# Substitutions in a minibinder directed at a ParB-like nuclease domain protein

A phenylalanine near the target's C-terminus, the second of an adjacent pair, stood out in the binding site because side chains from the binder's sheet and helix converged on it. The target was the ParB-like nuclease domain protein of prophage PssSM-03, from the Pseudomonas syringae group. All structures and effects described here were computed, and none was measured.

Target sequence: MGYWCADQYLIGLRWFQMDVCVQARQILTQAGINRPCVAESYVWESSRDIVFLIAFEDIRPPERMSDVYLLNIDRAESIVQGMLSGAEIPPIEVYPIVGQNTEFRYALFDGYHRYHLSIAAGFARIPALIVEDFFGRN

Starting 76-residue binder: QEVLEVELDIDPEPPLVPEAAYGAYGARLRVDHNPDGEGEVIATLIYPDGTQRVQTWDASDPRAQHLIRKARRRQR

A model of the two together, with the target as the first chain:
Amino acid sequence: MGYWCADQYLIGLRWFQMDVCVQARQILTQAGINRPCVAESYVWESSRDIVFLIAFEDIRPPERMSDVYLLNIDRAESIVQGMLSGAEIPPIEVYPIVGQNTEFRYALFDGYHRYHLSIAAGFARIPALIVEDFFGRN
Amino acid sequence: QEVLEVELDIDPEPPLVPEAAYGAYGARLRVDHNPDGEGEVIATLIYPDGTQRVQTWDASDPRAQHLIRKARRRQR
């Protein structure tokens, strides 16, 4: 299961997904993270709601991304600094995919940077709140 | 009346105009609510190209309360 960013995404334009995966890896490498993390996930902030550790295969990857939707460098570096220092980082937010014939259980609402940086860091799971689909499906 | 605004780290939507996506970094969440907890809450998701999605809930709705709490927190 080595370097699978491009192979993990069977939908959408492959080179768009590979570009953000490459960028995330480069940011981690420049911060000194050259090998997969052994931890299951980043350290997360407590929440009044239950935080679930969700495996990445259950989360639908973001689709139809062009190069202009790459990570914001300042934001990504801030998150990586938190990962390196063991700081508590907010859980992402996902909502259930309802009535779909798909292998994925959830779609991302908030946490695009944390999602891609966690995959690039080699975490097996990501801390998430399961929320409602506030704006998409009504 | 209080207006809360925070930048979200959400899954980008495809741009309506491709040039509008250059330099885009997620969307902003604006929450208009009454601090006394009554009336309606208006949540607006504002994308970098200016397009918006708007939802309105009664203040007692858990969705409204979740978004109010989220908009008050600073993201890391």

Binder L29, A43, L45 and L67 surrounded that phenylalanine, target F135, while W57 lay against target F134. Binder D9 hydrogen-bonded to the target segment from D110 to H113. Each variant was compared with its parent, the best design up to that point.

## A21D and R63I

Variant A21D/R63I had lower predicted affinity than the parent and was discarded. Binder loop residue A21 had rested on target Y69. Aspartate made no stable contact, and binder E13 and P15 also let go of Y69. In the helix, I63 kept the arginine's contacts with target E132 and F134. This suggested a disturbed loop, although neither change was tested alone.

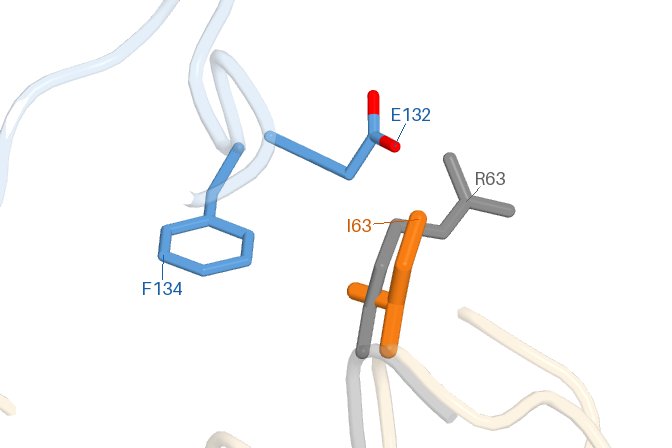
R63I beside target E132 and F134, with the old side chain in gray, the new one in orange and target residues in blue. Only one of the repeated predictions is pictured each time, with dashes for its possible hydrogen bonds; the text follows the consensus of the predictions, so the two can differ.

## Y25F

The Y25F variant's predicted affinity stayed roughly level with that of the parent, which was retained. Without its hydroxyl, this loop residue touched target L70 and L71 as well as N72, and binder E13 gained a salt bridge to target R137. The added contacts brought no evident benefit.

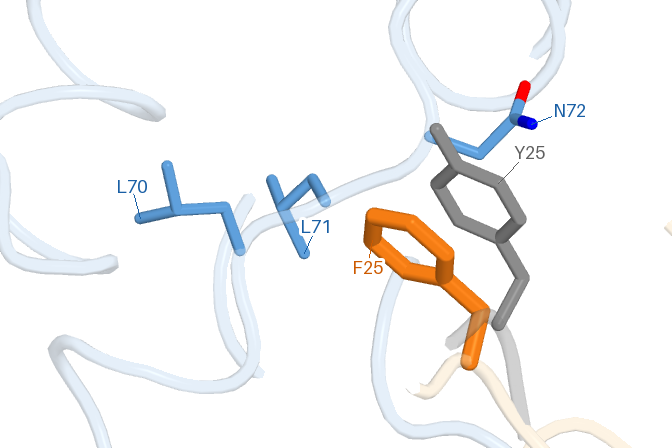
Y25F with target L70, L71 and N72.

## A21L and L45Y

Against the target, the A21L/L45Y variant was predicted to perform far worse than the parent and was dropped. Binder A21 had contacted target Y69, and L45, on the third strand, had contacted F135. The variant could not be placed reliably, so its contacts were unknown. Tyrosine may have crowded the space for F135, but added bulk at position 21 could also have been responsible.

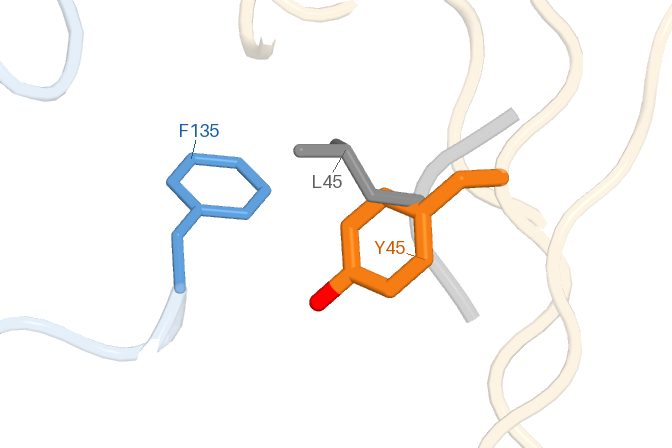
L45Y with target F135.

## Y22L, A24W, R63V and R76L

Together, Y22L, A24W, R63V and R76L left modelled binding essentially unchanged and were not kept. Binder position 22 lost its contact with target V68, and neither W24 nor the terminal L76 engaged the target. V63 still met target E132 and F134, suggesting that this packing did not require arginine. Binder D9 and E13 gained salt bridges to target R75 and R137, respectively.

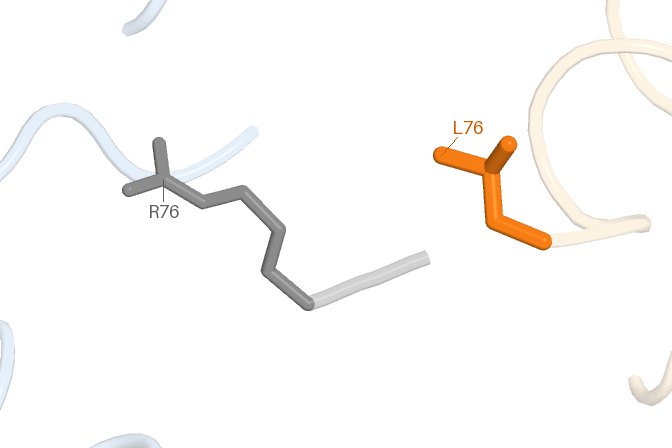
R76L, with the old binder overlaid on the new pose and no target residue near enough to draw.

## E13S, Y22R, Y25P and Q55R

In the E13S/Y22R/Y25P/Q55R variant, the predicted interaction was strengthened, and this design became the parent. On the fourth strand, R55 kept the packing against target F135 and added a hydrogen bond to its backbone. The loop changes shed contacts: position 13 lost a backbone hydrogen bond to target Y69, and positions 22 and 25 left V68 and N72. Arginine's long reach offered one possible explanation, but the four contributions could not be separated.

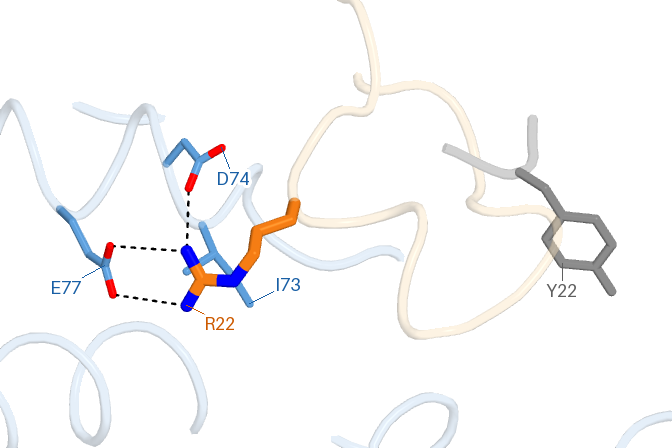
Y22R near target I73, D74 and E77, with the old binder overlaid on the new pose.

## L8I and H66Y

Variant L8I/H66Y showed increased computed affinity, and both changes were carried forward. On the first strand, I8 contacted target F109 and D110 as leucine had. In the helix, Y66 preserved histidine's hydrogen bond to target E93 and its contact with F134, while adding packing against E93 and V131. The larger ring plausibly filled this partly polar, partly hydrophobic patch better, though L8I may have contributed.

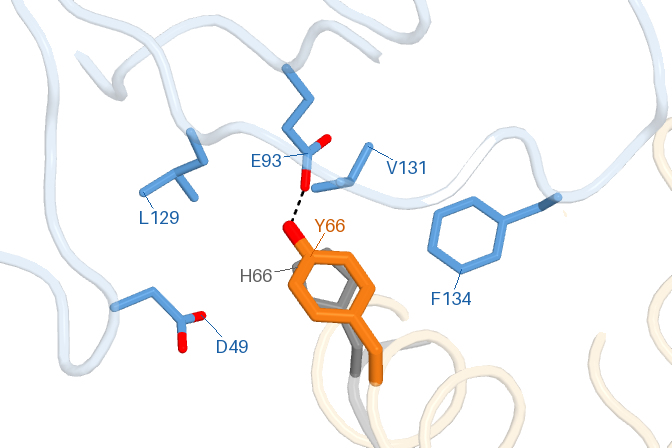
H66Y among target D49, E93, L129, V131 and F134.

## D32E and Y47F

The D32E/Y47F variant's predicted affinity rose above the parent's, and it became the new parent. Neither strand position held a stable target contact, although Y47 had grazed target R137. The binder shifted, bringing its D11 against target P62 and its P12 against Y69, while D9 lost a salt bridge to target R75. These contacts did not clearly explain the gain.

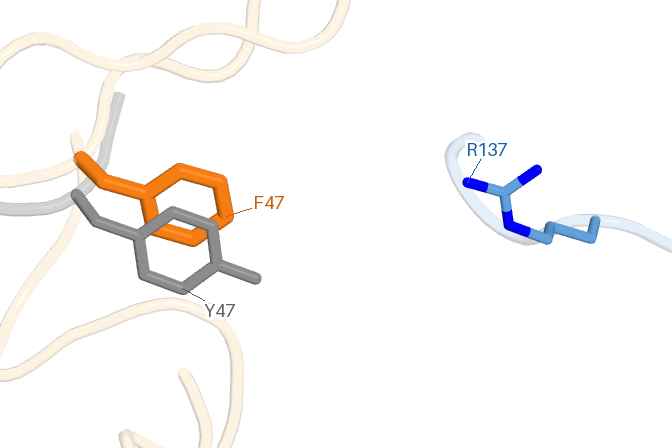
Y47F with target R137.

## P14S

The P14S change helped predicted binding and was adopted. Neither residue at this loop position steadily touched the target, but binder D11 gained packing against target Y112, and L16 against F135. Removing proline's backbone constraint may have let the loop settle more closely onto the surface.

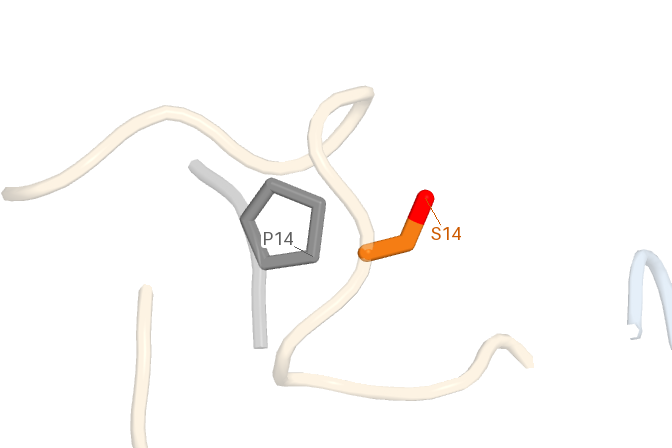
P14S, with no target residue near enough to draw.

## I8L, D9E, G23K and Y66R

The combination of I8L, D9E, G23K and Y66R severely hurt predicted binding and was rejected. Binder E9 formed salt bridges with target R75 and R114, but lost aspartate's side-chain hydrogen bonds to H113 and to the backbone of Y112 and H113. An extra methylene probably carried the carboxylate past these partners. Binder R66 paired with target D49 but gave up E93 and F134. L8 kept the existing contacts, and K23 reached target D67. The losses at positions 9 and 66 were both plausible causes.

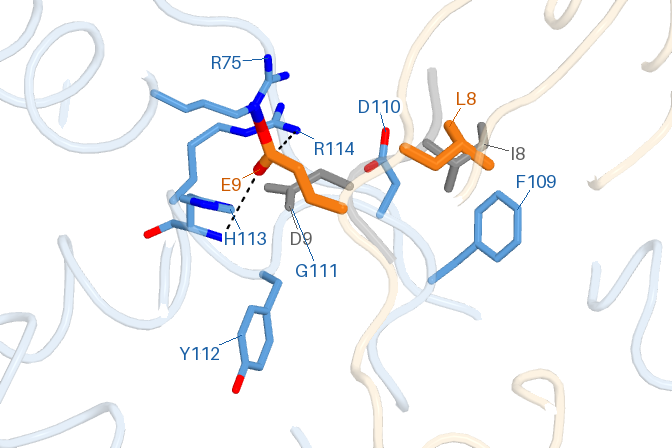
D9E and I8L with target R75 and the segment from F109 to R114.

## D9P and R74A

In the D9P/R74A variant, the modelled interaction was greatly weakened, so the parent stood. Proline, lacking both a carboxylate and a backbone NH, lost the whole hydrogen-bond network of binder D9 and touched only target R75. In the helix, A74 lost arginine's salt bridge to target E45 and its packing against P90. The result again suggested a need for D9, without isolating it.

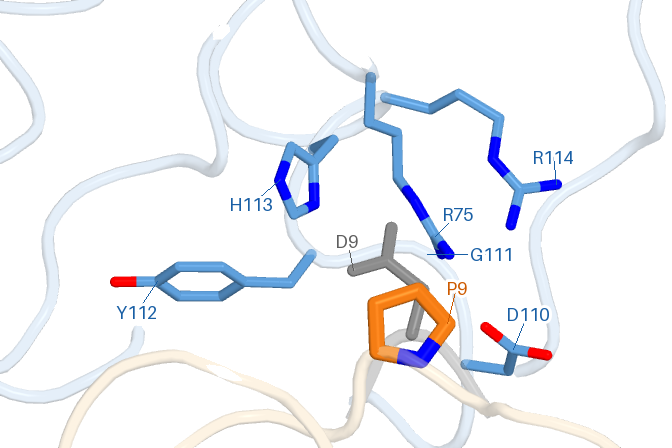
D9P with target R75 and the segment from D110 to R114.

## R69N

Variant R69N approximately matched the parent in predicted affinity and was not adopted. Binder helix residue R69 had formed a salt bridge with target D49 while lying against the like-charged R48. Asparagine engaged neither, so the lost attraction and relieved repulsion may have cancelled.

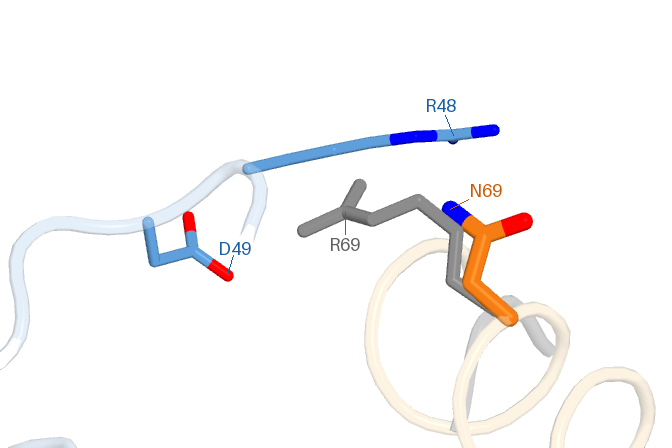
R69N with target R48 and D49.

## D11Y and R53L

The D11Y/R53L variant's computed affinity fell below the parent's, and it was set aside. Binder Y11 kept the loop's contacts with target P62 and Y112, reached L108 and hydrogen-bonded to R60. On the fourth strand, L53 still touched target F135, although binder R74 lost contact with P90. The mostly preserved or expanded contacts did not account for the decline.

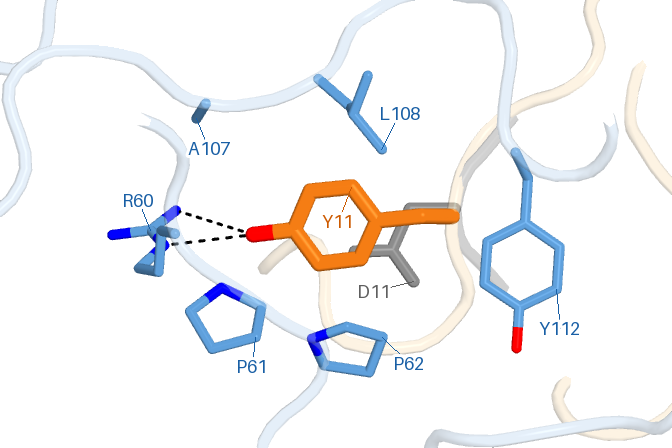
D11Y with target residues including R60, P62, L108 and Y112.

## V6I, G26A, R55Q and D58P

Against the target, the V6I/G26A/R55Q/D58P variant was predicted to perform on par with the parent, which remained in place. Binder positions 6, 26 and 58 had no persistent contacts before or after. Q55 still lay against target F135, but hydrogen-bonded to the backbone of F134 instead of F135 and G136. In this setting, either polar side chain appeared adequate.

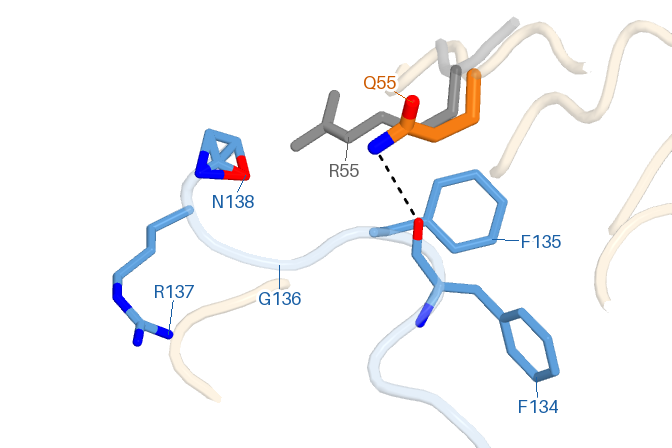
R55Q with the target segment from F134 to N138.

## Y66N

The Y66N change hurt predicted binding and was not retained. Asparagine formed a hydrogen bond to target E132, but lost tyrosine's bond to E93 and its packing against E93, V131 and F134. Binder R63 also lost contact with F134. As a single change, this supported the inference that position 66 benefited from a ring spanning the patch.

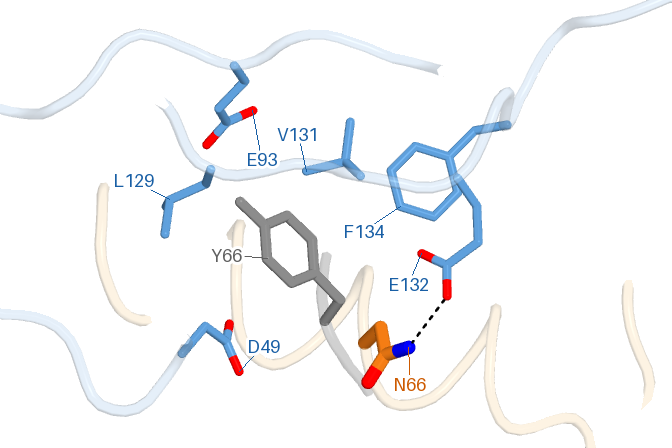
Y66N with target residues including E93, V131, E132 and F134.

## E7H

In the E7H variant, the predicted strength of the interaction was preserved, and the parent was kept. Histidine on the first strand replaced a salt bridge to target R75 with simple packing, and binder D9 lost its contact with R75. The charge pair therefore seemed dispensable.

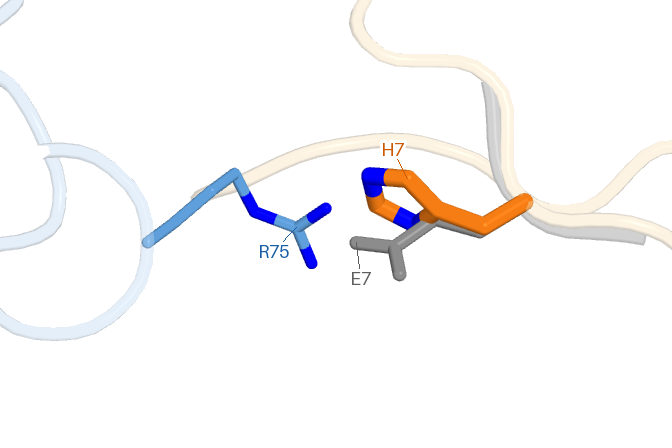
E7H with target R75.

## E7W and S13L

Variant E7W/S13L had about the same predicted affinity as the parent and was not carried forward. Binder W7, like histidine, lay against target R75 without a salt bridge. L13 touched target E63 and M65, giving up serine's hydrogen bond to the E63 backbone and its contact with Y69. Binder R74 also disengaged from target E45 and P90. New nonpolar packing may have offset these losses.

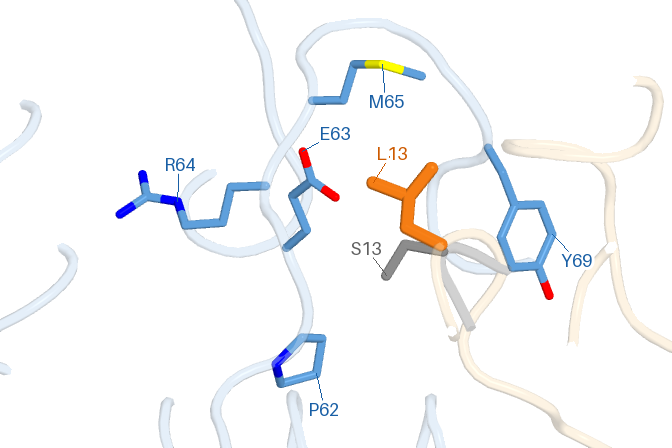
S13L with target P62, E63, R64, M65 and Y69.

## The design and its interface

The best design was the variant obtained with P14S, which also carried L8I, E13S, Y22R, Y25P, D32E, Y47F, Q55R and H66Y. It was predicted to bind far better than the starting design, and its interface was modelled with confidence.

Final binder sequence: QEVLEVEIDIDPSSPLVPEAARGAPGARLRVEHNPDGEGEVIATLIFPDGTQRVRTWDASDPRAQYLIRKARRRQR

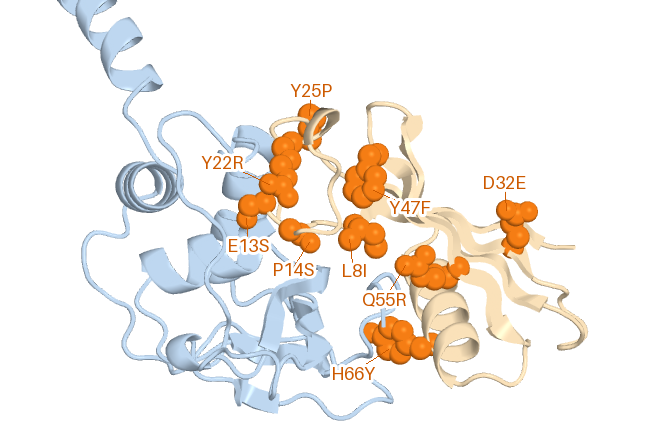
The final complex, with the target in pale blue, the binder in pale orange and side chains that differ from the start as orange spheres.

The predictions favored aspartate at binder position 9, where a short carboxylate side chain could bond to target Y112 and H113, and tyrosine at position 66, linking target E93 with V131 and F134. The best design also held target F135 among binder L16, L29, A43 and L45, and F134 against W57 and L67, though most of these hydrophobic residues were never varied. A hydrogen-bonding arginine or glutamine suited position 55, and serine was preferred to proline at position 14. Salt bridges from positions 7 and 69 appeared optional.

The predictions argued against asparagine at position 66. They also disfavored variants with glutamate or proline at 9, arginine at 66, aspartate or leucine at 21, tyrosine at 45, or D11Y with R53L, although these changes were seen only in combination.